The target was general stress protein 26 from Thermoflexus, or possibly one domain of it.

Target sequence: MNRLPEAVEALLEAALVAEFTVLDGRNRPVVHPMLPLYVGDGRIYLTSSVLFSRKLFHIRRNPRVALSITDPVAAPVARWGAVTIQGEATIDDADPHSGWLWLLPAWARKEPDIPRLVKNRWMLPLFWERVVIAITPRRIFHWPPGGTGEPVVYDLSEGG

The starting design was a 66-residue minibinder with four helices: MSDVEIAMIGFRGVLNGDEEKLKELEEILEKYENDEIDYDEFRKQLEEFSKDDPELKLHIKWVILQ

Structure prediction before any mutation:
């Protein structure tokens, strides 16, 4: 359906970590490092264990989120630049056992050991039972490689 | 069964029954679950806990990144 700007898509495909910001019950920003997963459909996906799930409660209360990729280890800035994405998150928790598996190939490309880790019999409740967080971007700030000034801003808000 | 109790079942195998390390991990998880430390401090304590054991570090990475 909707695609993101090509440079932003490439950055999302390369990134090994993003800082994911949610708003807590007092509207304070809380930041979690998460693995961004992008499959070319204009949304950014995260998976989240059902355990230690405080961020899911915050998202259900307030779906406004941000995602930032600025860490040179996560995606080299000289090649990819940096991005901040503001958007809204939804949670698909209908089937924690299987509903995230369509994202596993994308996850395994970024962490080849992940199939072994999630299949560990004793770790299944912690690693296998997961929900999908889908982020619909509304505004993207992209600093292209070598850029030190103002970002390129993409306003993707529709009807909102 | 609490989220901490469930996680400790899994980590008993990863830590090869090292009771001292298991106790240390359980304390970190309990502090976070009880709101005694915030997420940033939780991450820092987990990273320090796992710094010298590559397989443990890999498992802890996915506790942090999820």
């Amino acid at each position: 359906m909707n695609r993101l700007p090509e440079a932003v898509e490439a950055l999302l495909e390369a990134a090994l970590v993003a800082e994911f910001t949610v708003l807590d019950g007092r509207n304070r920003p809380v930041v979690h490092p998460m693995l961004p997963l992008y499959v070319g459909d204009g949304r950014i996906y995260l998976t989240s264990s059902v355990l230690f799930s405080r961020k899911l409660f915050h998202i259900r209360r307030n779906p406004r989120v941000a995602l930032s990729i600025t860490d040179p280890v996560a995606a080299p800035v000289a090649r990819w630049g940096a991005v901040t994405i503001q958007g809204e998150a939804t949670i698909d928790d209908a089937d924690p056992h299987s509903g995230w598996l369509w994202l596993l190939p994308a996850w395994a490309r970024k962490e080849p050991d992940i199939p072994r880790l999630v299949k560990n019999r004793w770790m299944l409740p912690l690693f296998w039972e997961r929900v999908v967080i889908a982020i619909t971007p509304r505004r993207i700030f992209h600093w292209p490689p070598g850029g030190t000034g103002e970002p390129v801003v993409y306003d993707l808000s529709e009807g909102g | 069964m609490s989220d901490v109790e469930i996680a400790m079942i899994g980590f008993r195998g990863v830590l090869n029954g090292d009771e001292e390390k298991l106790k240390e991990l359980e304390e970190i998880l309990e502090k976070y679950e009880n709101d005694e430390i915030d997420y940033d401090e939780f991450r820092k304590q987990l990273e320090e806990f796992s710094k010298d054991d590559p397989e443990l570090k890999l498992h802890i990475k996915w506790v942090i990144l999820q």

The site on the target combined a strand carrying H32 and P33, a loop carrying L51 and F52, and a largely helical region rich in nonpolar residues, including W107, I114, L117, L126, F127 and W128. Among its charged residues were R54, E111, R116 and R130. All structures and binding effects described here were computed, and none was measured.

## Mutant 1: H59F

H59F, in binder helix 4, was predicted to weaken binding. Histidine had rested against target L117, M123 and F127, and phenylalanine kept these neighbours while also reaching N120. A nonpolar ring looked chemically suitable here, so the contacts did not explain the loss. The starting design remained the running best.

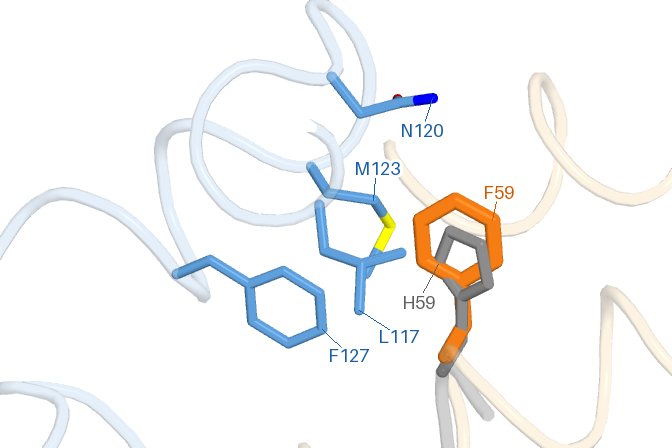
H59F beside target L117, N120, M123 and F127, with the old side chain in gray, the new one in orange and target residues in blue. The close-ups each come from a single predicted structure, whose polar contacts are dashed; a bond that most other predictions lack is treated as absent in the text.

## Mutant 2: Y39W

With Y39W in helix 3, predicted affinity rose. Tyrosine had lain against target H32 and P33, whereas tryptophan kept only H32. The gains appeared elsewhere: binder Y32 met target F52, and binder Q66 formed hydrogen bonds to target S48 and K55. The larger ring may have helped indirectly, by adjusting how the binder sat. Y39W was carried forward in the running best.

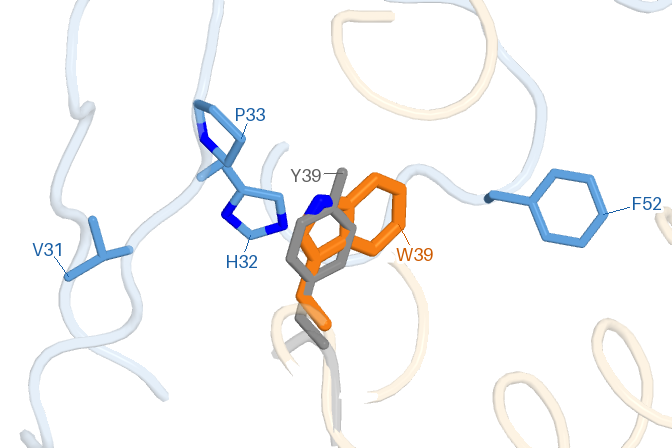
Y39W with target V31, H32, P33 and F52.

## Mutant 3: A7V

A7V in helix 1 made the modelled interaction much weaker. Alanine had sat against target F52, but valine met L126 instead. Binder D3 and L29 also lost F52, which new contacts from binder W39 and Q66 did not offset. The branched side chain probably took up room that the target ring needed.

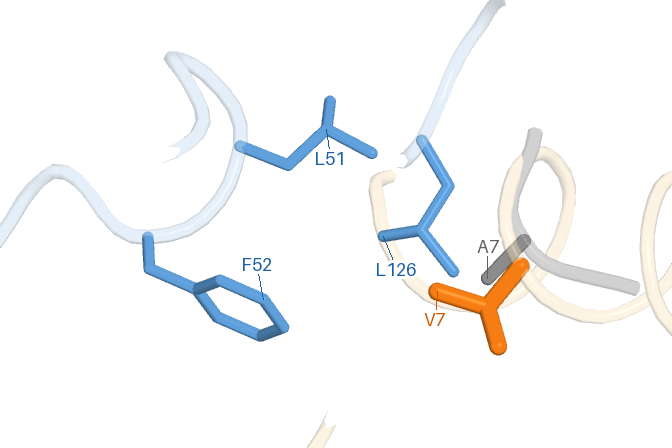
A7V with target L51, F52 and L126.

## Mutant 4: D3Y

Predicted affinity fell sharply with D3Y, near the start of helix 1. Aspartate had contacted target L51 and F52 and hydrogen-bonded to the F52 backbone. Tyrosine touched F52 and L126 but lacked that bond, and binder A7, L29 and Y32 all parted from F52. A short carboxylate can accept a hydrogen bond from a backbone amide, an arrangement the bulky ring apparently could not reproduce.

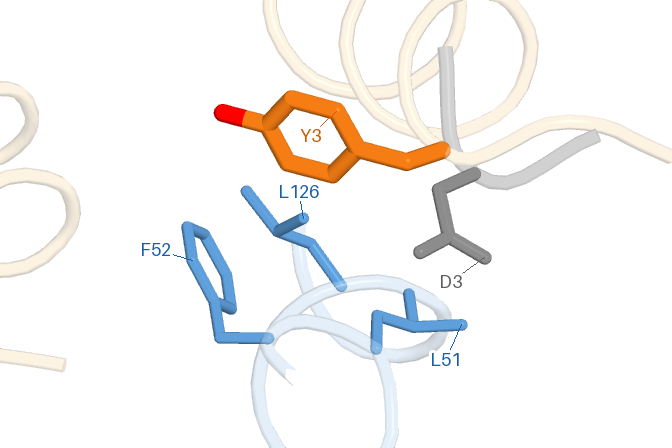
D3Y alongside target L51, F52 and L126.

## Mutant 5: L29V

The helix 2 mutant L29V was predicted to bind far more weakly. Leucine had reached target F52, while the shorter valine made no lasting contact with the target. The binder shifted, its I6 moving onto F52 and its D3 losing the hydrogen bond to that residue's backbone. Nonpolar character seemed insufficient without leucine's reach.

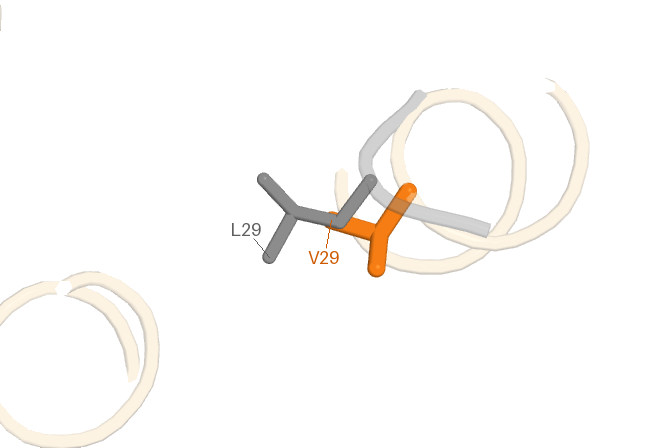
L29V, with the old binder overlaid on the new placement and no target residue near enough to draw.

## Mutant 6: F11W

F11W in helix 1 was expected to hurt binding severely. Phenylalanine had nestled against the nonpolar target residues M123 and L126. With tryptophan, the binder could not be placed reliably on the target. The wider ring may have been too large, but there were no trustworthy new contacts to confirm this.

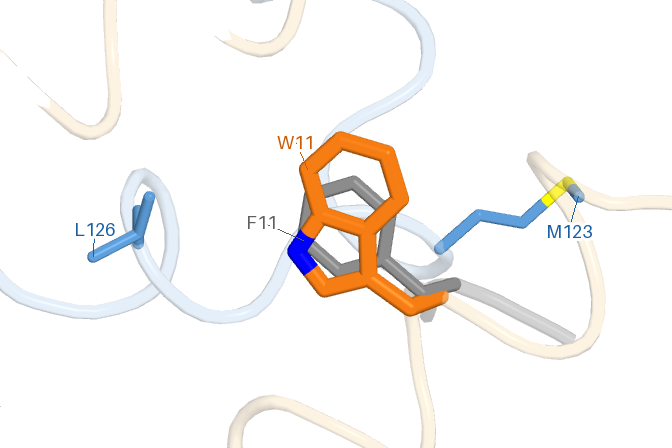
F11W with target M123 and L126.

## Mutant 7: H59F

H59F, this time on the design carrying Y39W, again lowered predicted affinity. As before, phenylalanine kept target L117, M123 and F127 and added N120, and now binder V14 also met M123. Histidine's smaller size or polarity might have mattered, though the contacts left the cause unclear.

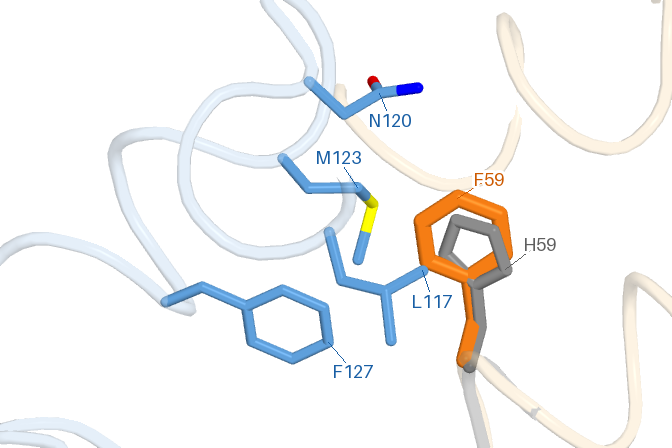
H59F among target L117, N120, M123 and F127.

## Mutant 8: I64A

The modelled interaction became far weaker with I64A in helix 4. Isoleucine had only grazed target P33, yet the alanine mutant had no dependable bound arrangement. So light a contact could hardly account for the loss, and the isoleucine may instead have supported the binder's own structure.

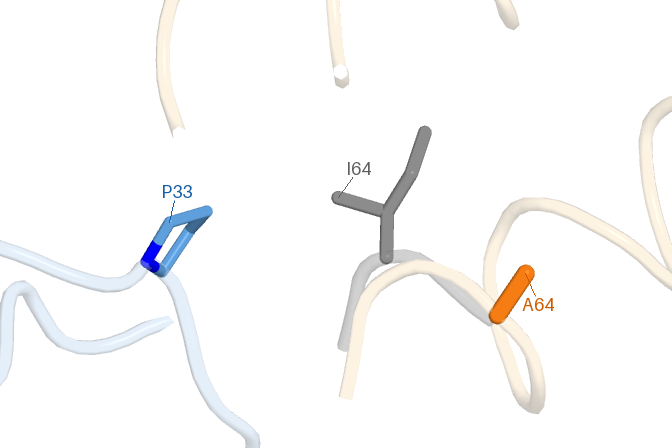
I64A near target P33, with the mutant overlaid on the earlier design's placement.

## Mutant 9: D3T

D3T in helix 1 brought a large drop in predicted affinity. Threonine merely brushed target L51 and lost aspartate's hydrogen bond to the F52 backbone. Binder A7, L29 and Y32 came away from F52, as they had with D3Y. Since a small polar residue fared like a large aromatic one, the carboxylate itself probably mattered.

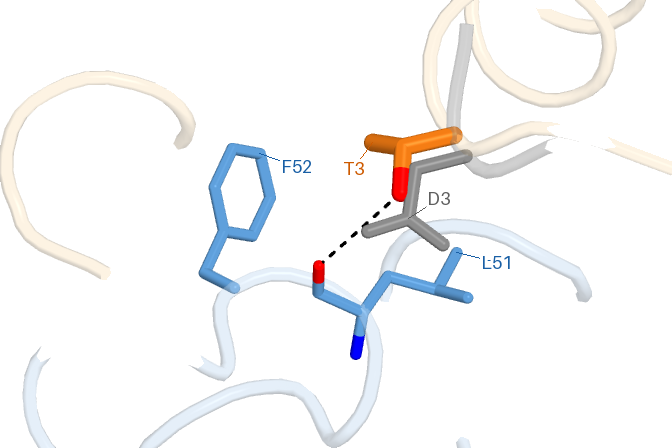
D3T beside target L51 and F52.

## Mutant 10: W39K

With W39K in helix 3, the binder was predicted to bind much more weakly. Tryptophan had leaned on target H32, while lysine yielded no credible complex. A flexible, charged chain presumably could not replace the broad, flat surface that tyrosine and tryptophan both offered.

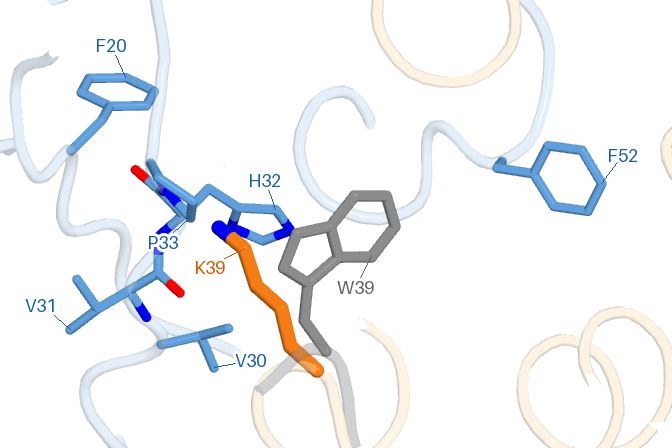
W39K overlaid on the earlier design's placement, with target residues including V31, H32, P33 and F52.

## Mutant 11: L65N

L65N, at the end of helix 4, was expected to hurt binding greatly. Leucine had covered target P33, and with asparagine the binder's position became uncertain. Proline's hydrocarbon ring suits a nonpolar partner, and asparagine is both polar and a poorer helix former, so either property could have contributed.

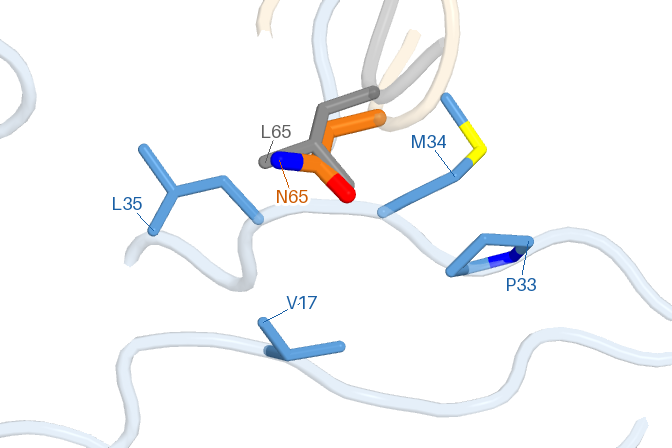
L65N overlaid on the earlier design's placement, beside target V17, P33, M34 and L35.

## Mutant 12: L29S

Predicted affinity fell steeply with L29S in helix 2. Serine gave up leucine's contact with target F52 and found no stable replacement. Much as with valine, the binder moved, its I6 met F52 and its D3 lost the backbone hydrogen bond. The shared pattern for polar and nonpolar replacements pointed to side-chain length as the likely requirement.

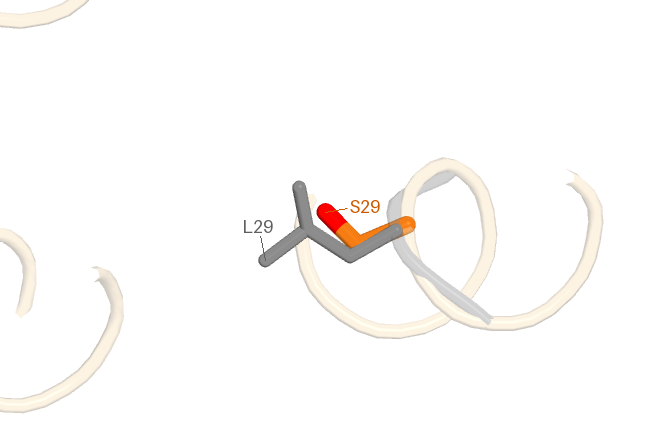
L29S, with the old binder superposed on the new placement and no target residue within drawing range.

## Mutant 13: I64L

I64L in helix 4 left the modelled interaction much weaker. Isoleucine's faint contact with target P33 gave way to a complex that could not be modelled reliably. Leucine has the same size and similar hydrophobicity, so the branching of the side chain may have mattered, although the contacts offered no explanation.

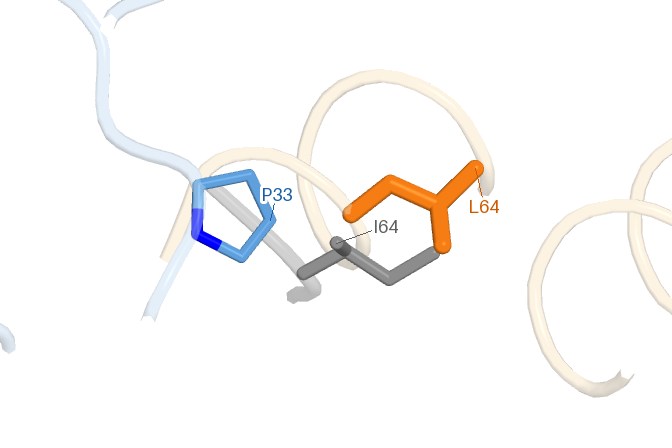
I64L next to target P33.

## Mutant 14: V4T

V4T in helix 1 left predicted affinity essentially unchanged. Both valine and threonine only skimmed target F52. The two have similar shapes, and this marginal contact apparently tolerated a hydroxyl in place of a methyl. The running best kept valine.

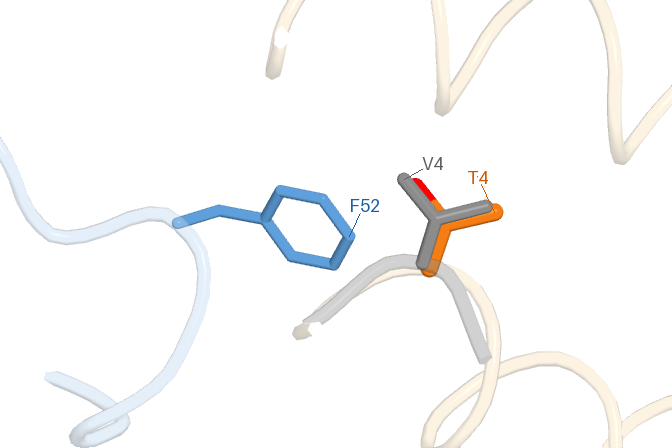
V4T next to target F52.

## Mutant 15: I64F

The helix 4 mutant I64F was predicted to bind far more weakly. Where isoleucine had lightly touched target P33, phenylalanine gave no convincing placement of the binder. Smaller, equal-sized and larger replacements had now fared alike, suggesting a need for isoleucine's particular shape.

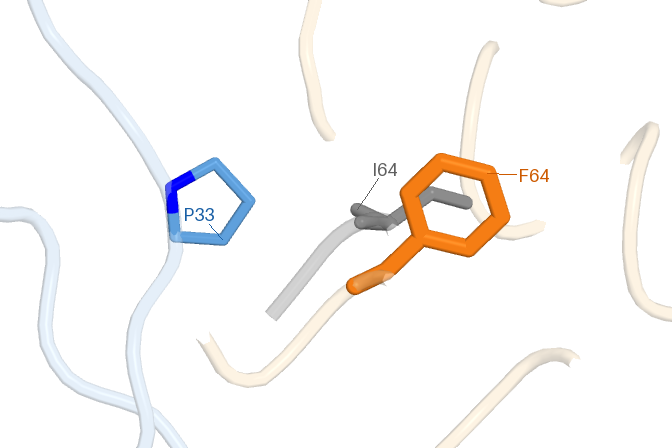
I64F with target P33.

## Mutant 16: W62Y

W62Y in helix 4 made the modelled interaction much stronger. Tyrosine kept tryptophan's contacts with target L35, W107, E111 and I114 and exchanged F127 for W128. It also gained a hydrogen bond to target E111 and, through its backbone, another to R130. The slimmer ring with its terminal hydroxyl probably suited a pocket that mixed nonpolar walls with a carboxylate.

Elsewhere, binder I6 moved from target P125 to L126, binder F11 met target F127, and binder F42 reached target F52. Binder F11 and H59 both left target M123. W62Y joined Y39W in the running best.

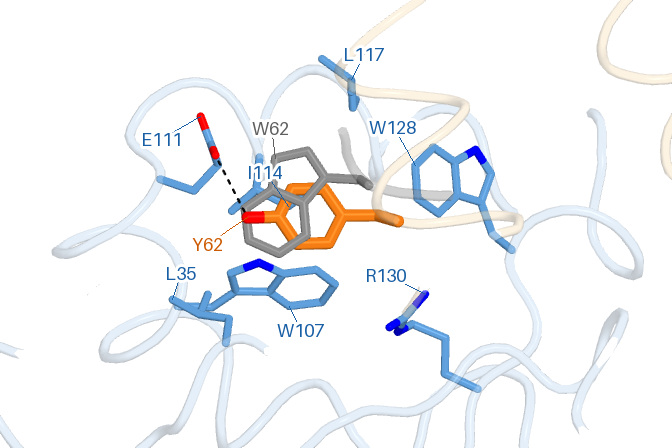
W62Y among target L35, W107, E111, I114, L117, W128 and R130.

## Mutant 17: E55A

E55A in helix 4 was expected neither to help nor to hurt binding appreciably. Glutamate had formed a salt bridge with target R116, whereas alanine made no persistent contact, and binder L58 also lost target D113. The ion pair apparently added little, as often happens when water competes for the charges. The running best kept glutamate.

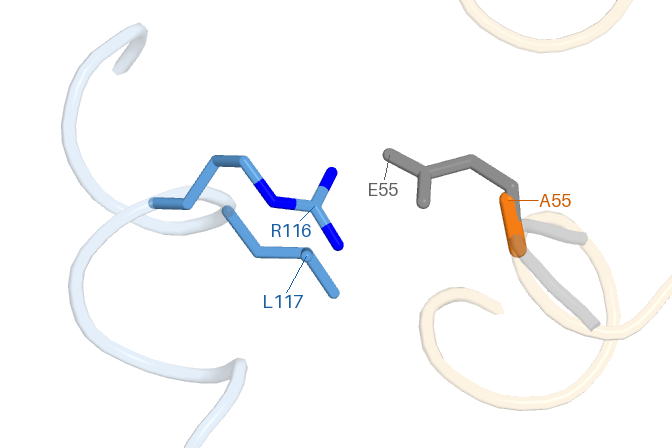
E55A with target R116 and L117.

## The final design

The best design overall carried Y39W and W62Y. It was predicted to bind far more tightly than the starting design, and its interface was modelled with confidence.

Final sequence: MSDVEIAMIGFRGVLNGDEEKLKELEEILEKYENDEIDWDEFRKQLEEFSKDDPELKLHIKYVILQ

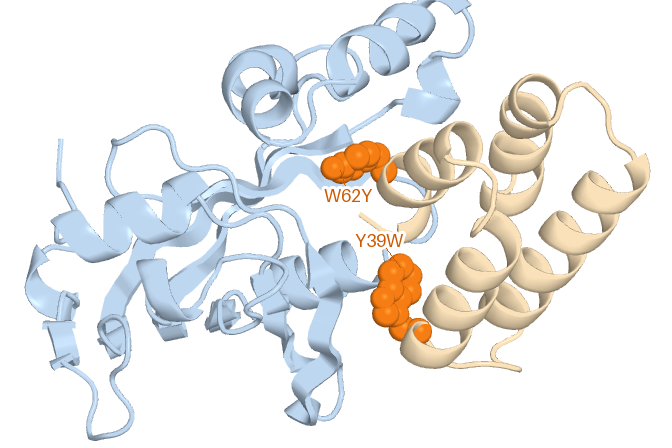
The whole final complex, with the target in pale blue, the binder in pale orange and the Y39W and W62Y side chains as orange spheres.

## What the target wanted

The predictions favored a binder that enclosed target F52. On the binder, this meant aspartate at position 3 to hydrogen-bond to the loop's backbone, a small alanine at 7 and a full-length leucine at 29, with Y32, E33, F42 and I64 also meeting the ring in the final complex. Every substitution tried at 3, 7 or 29 disturbed this arrangement and sharply lowered predicted affinity.

Against target H32 and P33, the predictions favored an aromatic at binder position 39, tryptophan over tyrosine, and a nonpolar leucine at 65, while lysine at 39 and asparagine at 65 were choices to avoid. In the pocket around target W107 and E111, they strongly preferred tyrosine at binder position 62, where it supplied both a ring and a hydrogen bond.

They also favored keeping binder F11 over a larger ring, H59 over phenylalanine, and I64 over even its isomer leucine. Binder positions 4 and 55 each tolerated the one substitution tried, which made them the likeliest places for variation at little cost in predicted affinity.